Substitutions in a nanobody modelled against Prochlorococcus Ycf34

A tryptophan lay in the middle of the site on the target, Ycf34 from Prochlorococcus, between largely hydrophobic strands and a helix rich in polar and charged residues. Every structure and binding outcome below came from computation, not measurement.

Target sequence: MCICINCKWVDRCKTYHDVEKNHKVEHLTSYPDVNAKNPLIHVSLVEEKNGNVSIEWDVRSCSSFYEEIGRWSKIKPGIQVPA

Starting nanobody sequence: EVQLVESGGGLVQPGRSLTLSCAASGFISDDDVNGWYRQAPGKQRELVAAIYLRLRAYADSVKGRFTISRDNAKNSIYLQMNSLRPEDTALYYCALYKDDPNVPDYTIPDYWGQGTQVTVSS

The predicted pose of the binder on its target:
């Protein structure tokens, strides 16, 4: 699980914006303006239900992280957090 | 059509460094994902590093020691491998996932190189 969904900057962060683009999900903003410092991103292969293998990008820590638990859900109430 | 050719493998002592290069012939877009995979004898192929736009990501086994980069002027992707260990011994592959706006994710690389052998031994 990416820590970015609980980050104050999630709807402004260029790093998370790239993650959104890679996963082909709706962007929280068209104009991200925050550059994350030192994001530590883990990459792995994940087998999906249909048998396909996909790349999983997981931001595990970030020097710019500012904890706001549930931030993503506040922006998109009632919507399931993207995987 | 893209062709990928790896180079830079070899035999090195533990603790040393090695730079792998992947030269691409054909167009590479910023919307494509480039990855480095490795496969040791008797093991499954594993993704060790990937690059996409501003993202640089690594598997836990290589984090802090390996760095992926891209040089658009040379149409090339690199893997800098520092502090090499015997367990890094493997055949290393460059891979490319072409962006397709009609599919929901990047699942199987569209192109693979033939691999370059890295052997870390005393």
């Amino acid at each position: 699980m990416c820590i970015c969904i609980n980050c104050k900057w999630v709807d402004r962060c260029k790093t998370y914006h790239d993650v959104e683009k890679n996963h082909k999900v709706e962007h929280l903003t068209s104009y991200p303006d925050v550059n994350a410092k030192n994001p530590l991103i883990h990459v792995s292969l994940v087998e999906e239900k249909n048998g396909n293998v996909s790349i999983e990008w997981d931001v595990r820590s970030c020097s710019s992280f500012y904890e706001e638990i549930g931030r993503w859900s506040k922006i998109k109430p009632g919507i399931q957090v993207p995987a | 059509e893209v062709q990928l050719v790896e180079s830079g493998g070899g035999l090195v002592q533990p603790g040393r460094s090695l730079t792998l290069s992947c030269a691409a012939s054909g167009f590479i877009s910023d919307d494509d994902v480039n990855g480095w995979y490795r496969q040791a004898p008797g093991k499954q192929r594993e993704l060790v590093a990937a690059i996409y736009l501003r993202l640089r990501a690594y598997a836990d086994s290589v984090k802090g020691r390996f760095t992926i980069s891209r040089d658009n002027a040379k149409n090339s992707i690199y893997l800098q491998m520092n502090s090499l260990r015997p367990e890094d011994t493997a055949l290393y592959y460059c891979a490319l996932y072409k962006d397709d706006p009609n599919v929901p994710d990047y699942t199987i690389p569209d192109y693979w190189g033939q691999g370059t052998q890295v052997t870390v031994s005393s």

In the starting model, the binder's CDR2 loop covered that tryptophan, target Trp57, and reached both the helix and the strands, while CDR3 lay near target Asn22, Lys24 and Ile55. Each candidate carried a pair of binder substitutions and was compared with the working design, the best one up to that point.

The first candidate was Ile51Asn + Arg54Gln. Binder Ile51 only grazed target Trp57, whereas Arg54 rested against target Lys14 and Asp18, forming a salt bridge and a backbone hydrogen bond with the latter. The prediction was a large regression from the starting design. No reliable pose emerged. Glutamine cannot form the salt bridge, and a polar residue at 51 may also have unsettled the binder's fold.

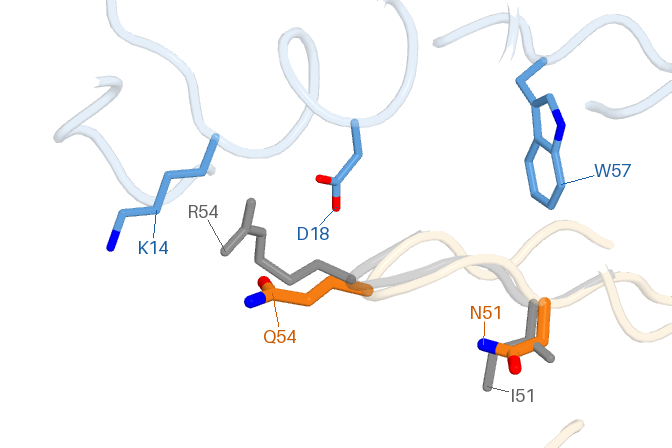
Ile51Asn + Arg54Gln near target Lys14, Asp18 and Trp57, with old side chains gray, new ones orange and target residues blue. Throughout, dashed lines are the polar contacts of just the one model drawn; the text follows the consensus of the predictions, so the two can differ.

Asp105Ser + Tyr106Asn altered CDR3, where Asp105 lay against target Ser54, near the like charge of target Glu48, and Tyr106 leaned on target Asn22. The result was improved predicted binding, and this became the working design. Binder Ser105 hydrogen-bonded to the backbone of target Asn22, while Asn106 hydrogen-bonded to the same residue and paired backbones with target Ile55, also resting against it. Relief of repulsion and the new polar bonds probably shared the credit.

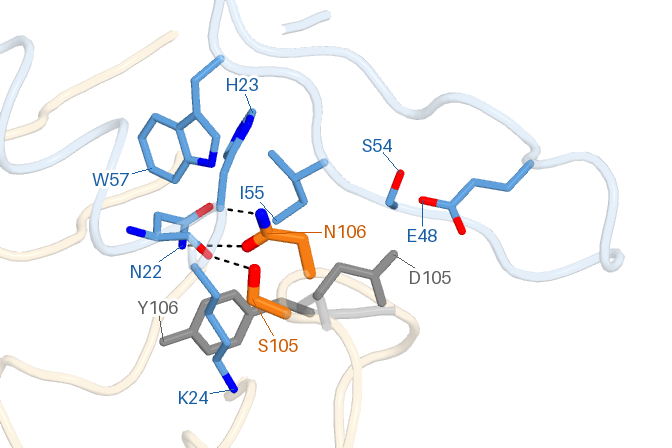
Asp105Ser + Tyr106Asn beside target Asn22, Glu48, Ser54 and Ile55.

Leu53Gly + Asn106Tyr removed a leucine lying on target Asp18 and returned tyrosine to the position bonded to target Asn22 and Ile55. With these in place, the binder was expected to bind worse. Gly53 hardly reached the aspartate, and Tyr106 kept the backbone pairing but lost the hydrogen bond to target Asn22. Either loss could have mattered.

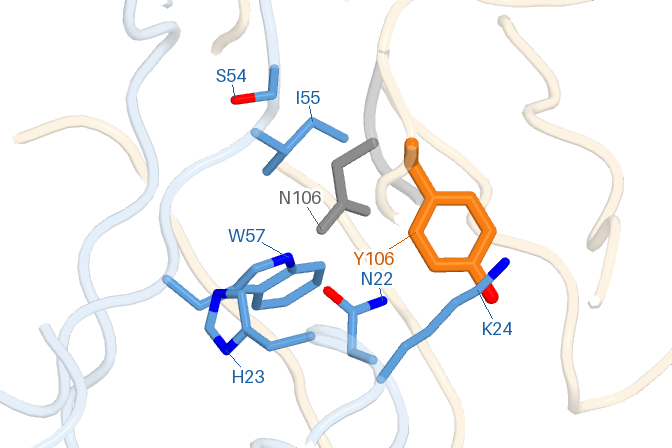
Asn106Tyr among target Asn22, Ile55 and Trp57.

In Tyr58His + Thr107Arg, the outgoing tyrosine made backbone hydrogen bonds along target Ile41, His42 and Val43, and the threonine touched target Asn52. Predicted affinity decreased sharply. The candidate could not be placed with confidence, and since histidine can make the same backbone bonds, the earlier contacts offered no clear explanation.

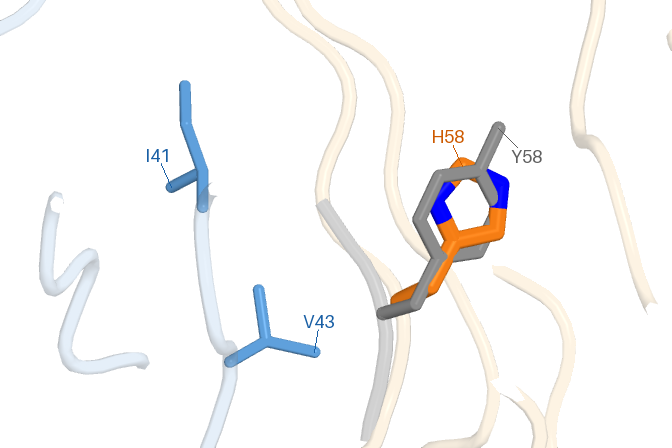
Tyr58His laid onto the earlier design's pose, beside target Ile41 and Val43.

Ala57Tyr + Pro101Val replaced an alanine nestled among target Ile41, Val43 and Trp57 and a proline that brushed target Lys24. The model put this candidate far behind the working design. It had no dependable pose, plausibly because a tyrosine ring could not fit where a methyl group had sat, although losing the proline may also have loosened CDR3.

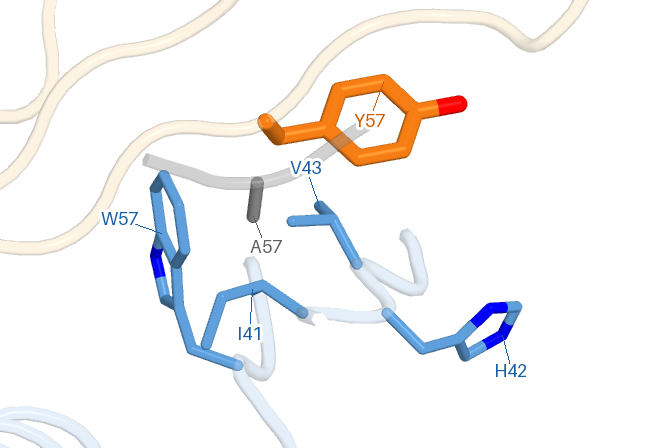
Ala57Tyr with target Ile41, His42, Val43 and Trp57.

Val33Trp + Arg56Trp changed residues in only marginal contact, the valine with target Asn22, Ile55 and Trp57 and the arginine with target Ile41. The outcome was much poorer computed binding. No convincing complex formed. Light contact need not mean spare room, and the tryptophans may have crowded the interface or the binder's own loops.

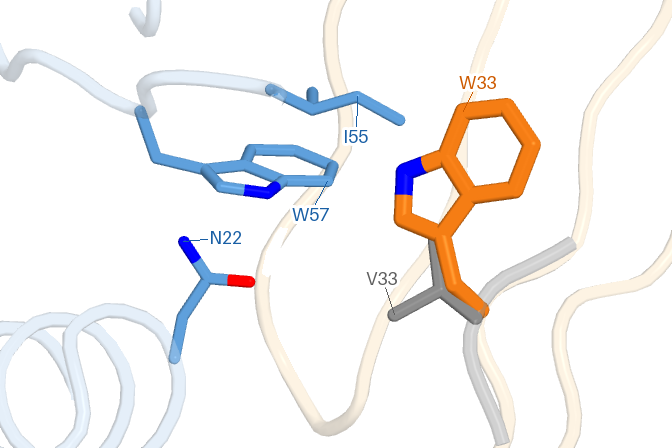
Val33Trp near target Asn22, Ile55 and Trp57.

Asp31Ser + Asp100Lys exchanged binder Asp31, salt-bridged to target Lys21, and binder Asp100, joined to target Lys24 by a backbone hydrogen bond. So modified, the nanobody was predicted to bind far worse. Its position was uncertain, but removing acids and adding a base probably suited this lysine-bearing edge of the target poorly.

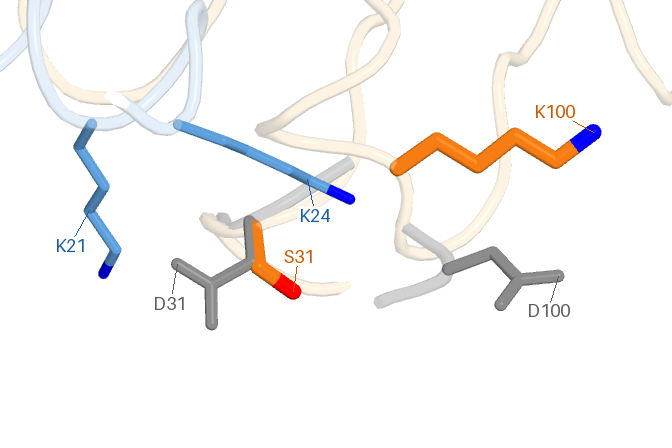
Asp31Ser + Asp100Lys laid onto the earlier design's pose, with target Lys21 and Lys24.

Tyr52Phe + Tyr58Arg came next. In the working design, Tyr52 lay against target Asn22 and Trp57 and hydrogen-bonded to the former's backbone, while Tyr58 paired backbones with target Ile41 and Val43. Predicted affinity increased, and both substitutions were carried forward. Binder Phe52 contacted target Lys21, Asn22 and Trp57, suggesting that the hydroxyl was dispensable. Binder Arg58 kept the strand pairing and reached target Leu40, and a close approach between the like charges of binder Lys63 and target Arg60 disappeared. The contributions could not be separated.

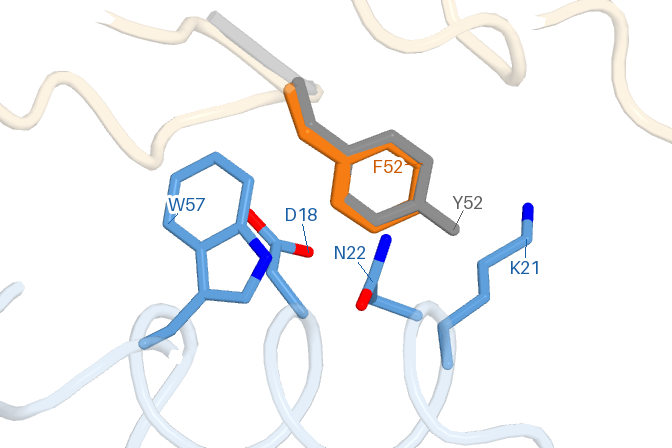
Tyr52Phe with target Asp18, Lys21, Asn22 and Trp57.

Asn34Met + Val103Lys changed a CDR1 asparagine with no consistent target contact and a CDR3 valine with a backbone hydrogen bond to target Lys24. The pair was a predicted improvement and joined the working design. Met34 likewise made no lasting contact and Lys103 kept the same bond, so direct contacts did not explain the gain. Nearby, binder Ser105 and Asn106 recovered contacts with target Asn22 and Ile55 that had lapsed, and binder Thr107 left target Asn52, perhaps reflecting a better-seated CDR3.

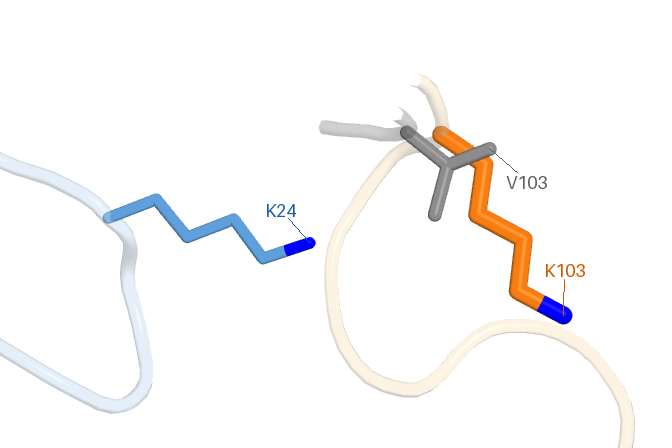
Val103Lys beside target Lys24.

Ile51Phe + Asn106Leu replaced the isoleucine at the fringe of target Trp57 and an asparagine that now hydrogen-bonded to target Asn22 and Trp57 as well as pairing with target Ile55. Modelled binding was much poorer. No trustworthy pose was found. Leucine resembles asparagine in size but lacks its hydrogen-bonding amide, a likely cost, though the ring at 51 may have added to it.

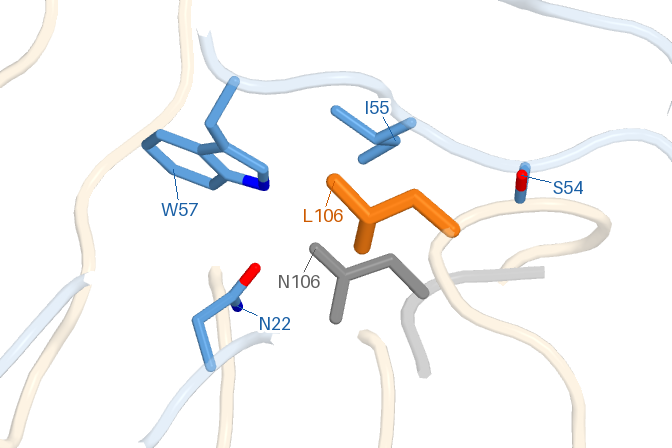
Asn106Leu laid onto the earlier design's pose, among target Asn22, Ser54, Ile55 and Trp57.

Ala50Trp + Asn106Leu combined the same leucine with enlargement of an alanine resting on target Trp57. This binder was expected to bind far worse than the working design. Leu106 held on to target Ile55 but made no hydrogen bonds to target Asn22 or Trp57. Binder Trp50 still touched the target tryptophan, yet binder Ala57 lost it and Arg58 lost its backbone bond to target Ile41, as though the added bulk had lifted CDR2.

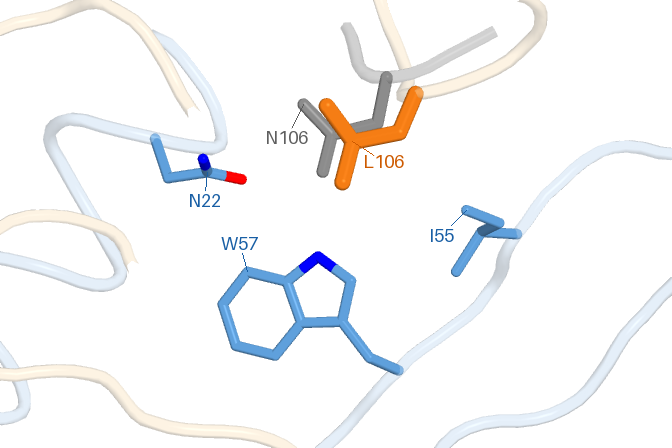
Asn106Leu with target Asn22, Ile55 and Trp57.

Ala59Trp + Ser105Asn altered an alanine that skimmed target His42 and Val43 and the serine bonded to the backbone of target Asn22. Computed affinity fell steeply. Trp59 lay against target Ile41, Val43 and Trp57, but binder Leu47 lost target Val43 and Ile55, and Asn105 merely brushed target Lys24. The new packing apparently did not repay the loss of established contacts.

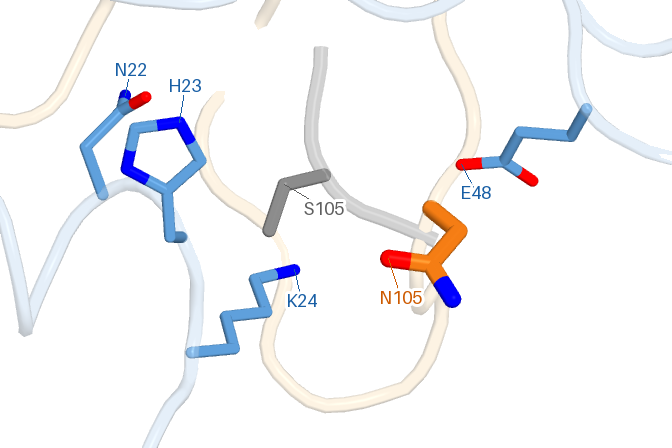
Ser105Asn near target Asn22, His23, Lys24 and Glu48.

Asp100Trp + Asn106Leu replaced the aspartate bonded to target Lys24 and the asparagine linking target Asn22, Ile55 and Trp57. A large regression was predicted. The pose was unresolved. Every candidate with Leu106 had fared badly, which pointed toward the missing amide, although that substitution was never made alone.

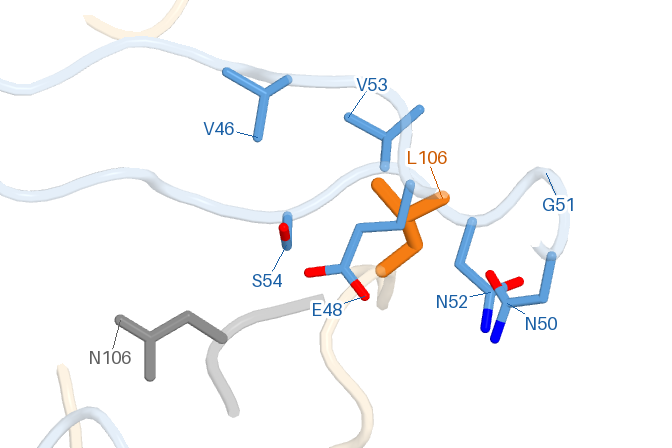
Asn106Leu laid onto the earlier design's pose, with target Glu48, Asn52, Val53 and Ser54.

Phe52Glu + Asn106Thr changed that asparagine again, together with the ring lying across target Lys21, Asn22 and Trp57. The result was far poorer predicted binding. No credible pose remained. Glutamate probably put a charge where a nonpolar face was preferred, and threonine may have been too short to reproduce the asparagine's bonds.

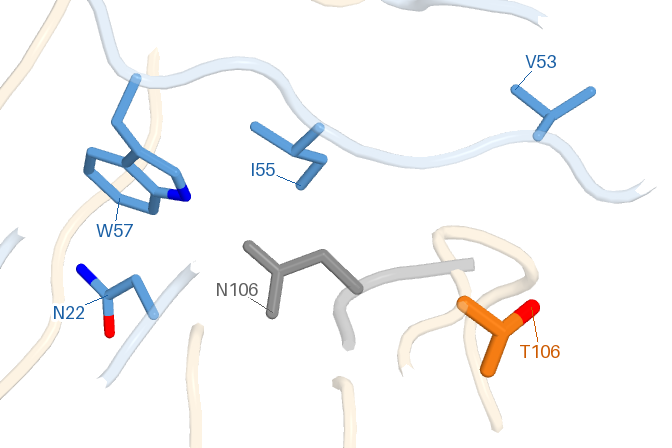
Asn106Thr near target Asn22, Val53, Ile55 and Trp57.

Phe52Leu + Arg58Val exchanged the same ring and the arginine whose backbone paired with target Ile41 and Val43. With these substitutions, the nanobody was modelled as binding much worse. Leu52 kept target Asn22 and Trp57 but not Lys21, and Val58 paired only with target Val43. Binder Asp31 lost its salt bridge and binder Asn106 its bond to target Trp57, suggesting that the smaller side chains let the interface shift.

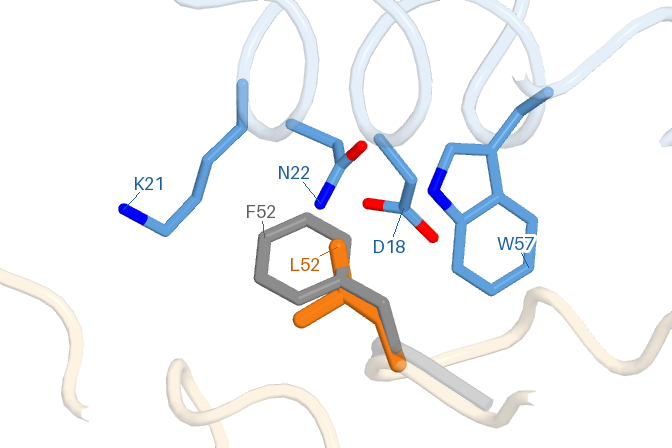
Phe52Leu with target Asp18, Lys21, Asn22 and Trp57.

Ile51Met + Ala57Asn involved the isoleucine bordering target Trp57 and the alanine enclosed by target Ile41, His42, Val43 and Trp57. Predicted affinity decreased greatly. Met51 remained peripheral. Binder Asn57 touched target Val43 and hydrogen-bonded to the backbone of target Ile41, while binder Arg58 lost its strand pairing altogether. As with tyrosine earlier, a side chain larger than alanine seemed not to fit.

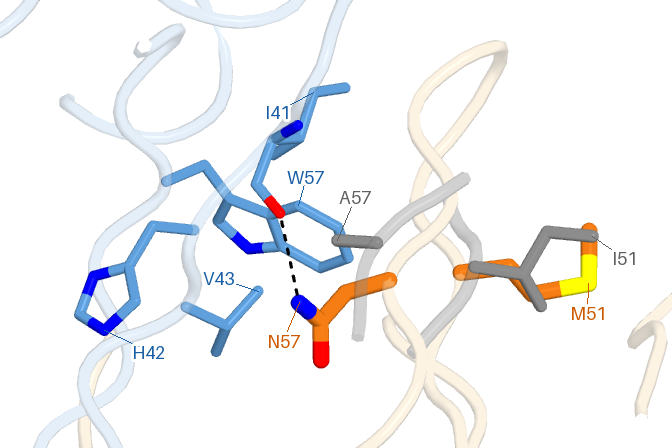
Ile51Met + Ala57Asn beside target Ile41, His42, Val43 and Trp57.

Ile51Tyr + Leu55His changed that isoleucine and a leucine spanning target Thr15, Asp18, Val19, Ile41 and Trp57. The prediction was a regression from the working design. Tyr51 scarcely met the target. His55 hydrogen-bonded to target Asp18 but gave up target Val19 and Trp57, and binder Arg54 lost packing against the helix. A polar ring was probably a poor match for this largely hydrophobic hollow.

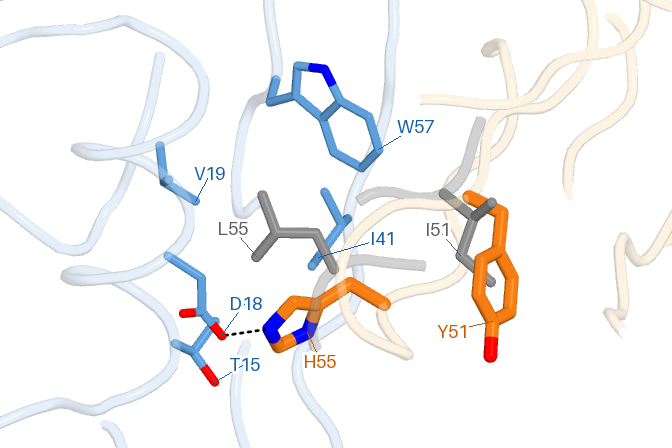
Ile51Tyr + Leu55His with target Thr15, Asp18, Val19, Ile41 and Trp57.

Ala50Leu + Leu53Phe enlarged residues resting on target Trp57 and Asp18, respectively. Computed binding was poorer. Leu50 additionally reached target Val43 and Ile55, and Phe53 reached target Lys21, but binder Leu47 lost target Ile55 and binder Asn106 lost its hydrogen bonds to target Ile55 and Trp57. As with tryptophan, bulk at binder position 50 may have displaced its neighbors.

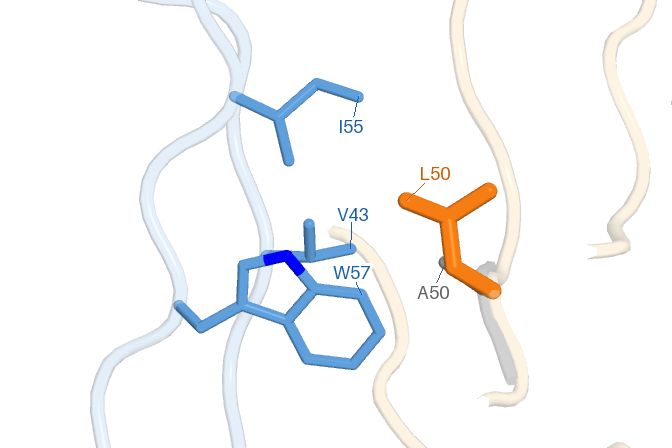
Ala50Leu among target Val43, Ile55 and Trp57.

Ile51Pro + Asn106Ser replaced the isoleucine beside target Trp57 and the asparagine bonded to target Asn22, Ile55 and Trp57. Expected affinity dropped sharply. The model settled on no reliable pose. Proline may have distorted the backbone at the start of CDR2, and serine probably lacked the asparagine's reach.

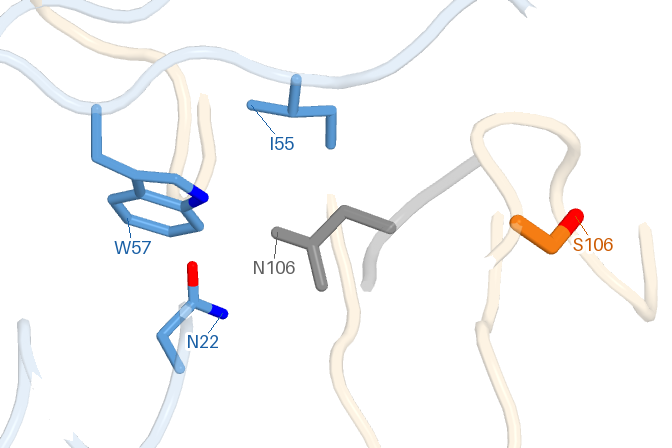
Asn106Ser near target Asn22, Ile55 and Trp57.

The best design overall carried Asn34Met + Tyr52Phe + Tyr58Arg + Val103Lys + Asp105Ser + Tyr106Asn. It was predicted to bind far better than the start, with a confidently modelled interface.

Final sequence: EVQLVESGGGLVQPGRSLTLSCAASGFISDDDVMGWYRQAPGKQRELVAAIFLRLRARADSVKGRFTISRDNAKNSIYLQMNSLRPEDTALYYCALYKDDPNKPSNTIPDYWGQGTQVTVSS

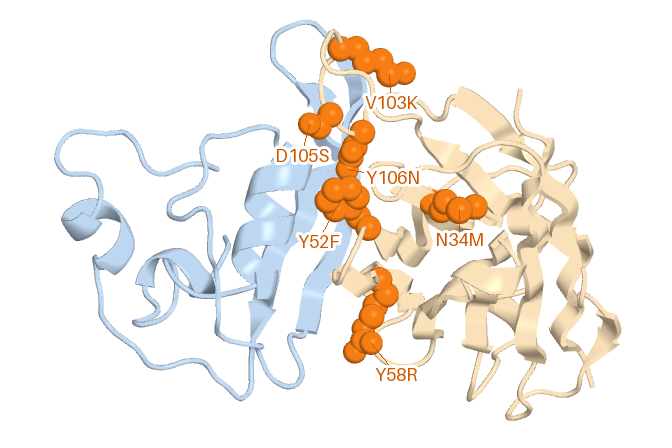
The whole final complex, with the target pale blue, the binder pale orange and side chains that differ from the start as orange spheres.

The predictions favored a closely fitted nonpolar surface over target Trp57 and the adjoining strands. On the binder, that meant alanines at 50 and 57, phenylalanine at 52 and leucines at 47 and 55, with the backbone of Arg58 paired to target Ile41 and Val43. In CDR3 they favored compact, neutral hydrogen-bonding residues, Ser105 for the backbone of target Asn22 and Asn106 for target Asn22, Ile55 and Trp57. Complementary charges lined the rim, where binder Asp31, Arg54, Asp60 and Asp99 met target Lys21, Asp18, Arg60 and Lys24, respectively. Binder Met34 and Lys103 were favored together, for reasons that remained unclear.

The predictions argued against added bulk at binder positions 33, 50, 57 and 59, glutamate or leucine at 52, histidine at 55, loss of the rim salt bridges, and replacement of Ile51 or Asn106. Because substitutions came in pairs, each single-position preference was an inference. Extra packing was not favored when it came at the expense of the backbone pairing or the CDR3 hydrogen bonds.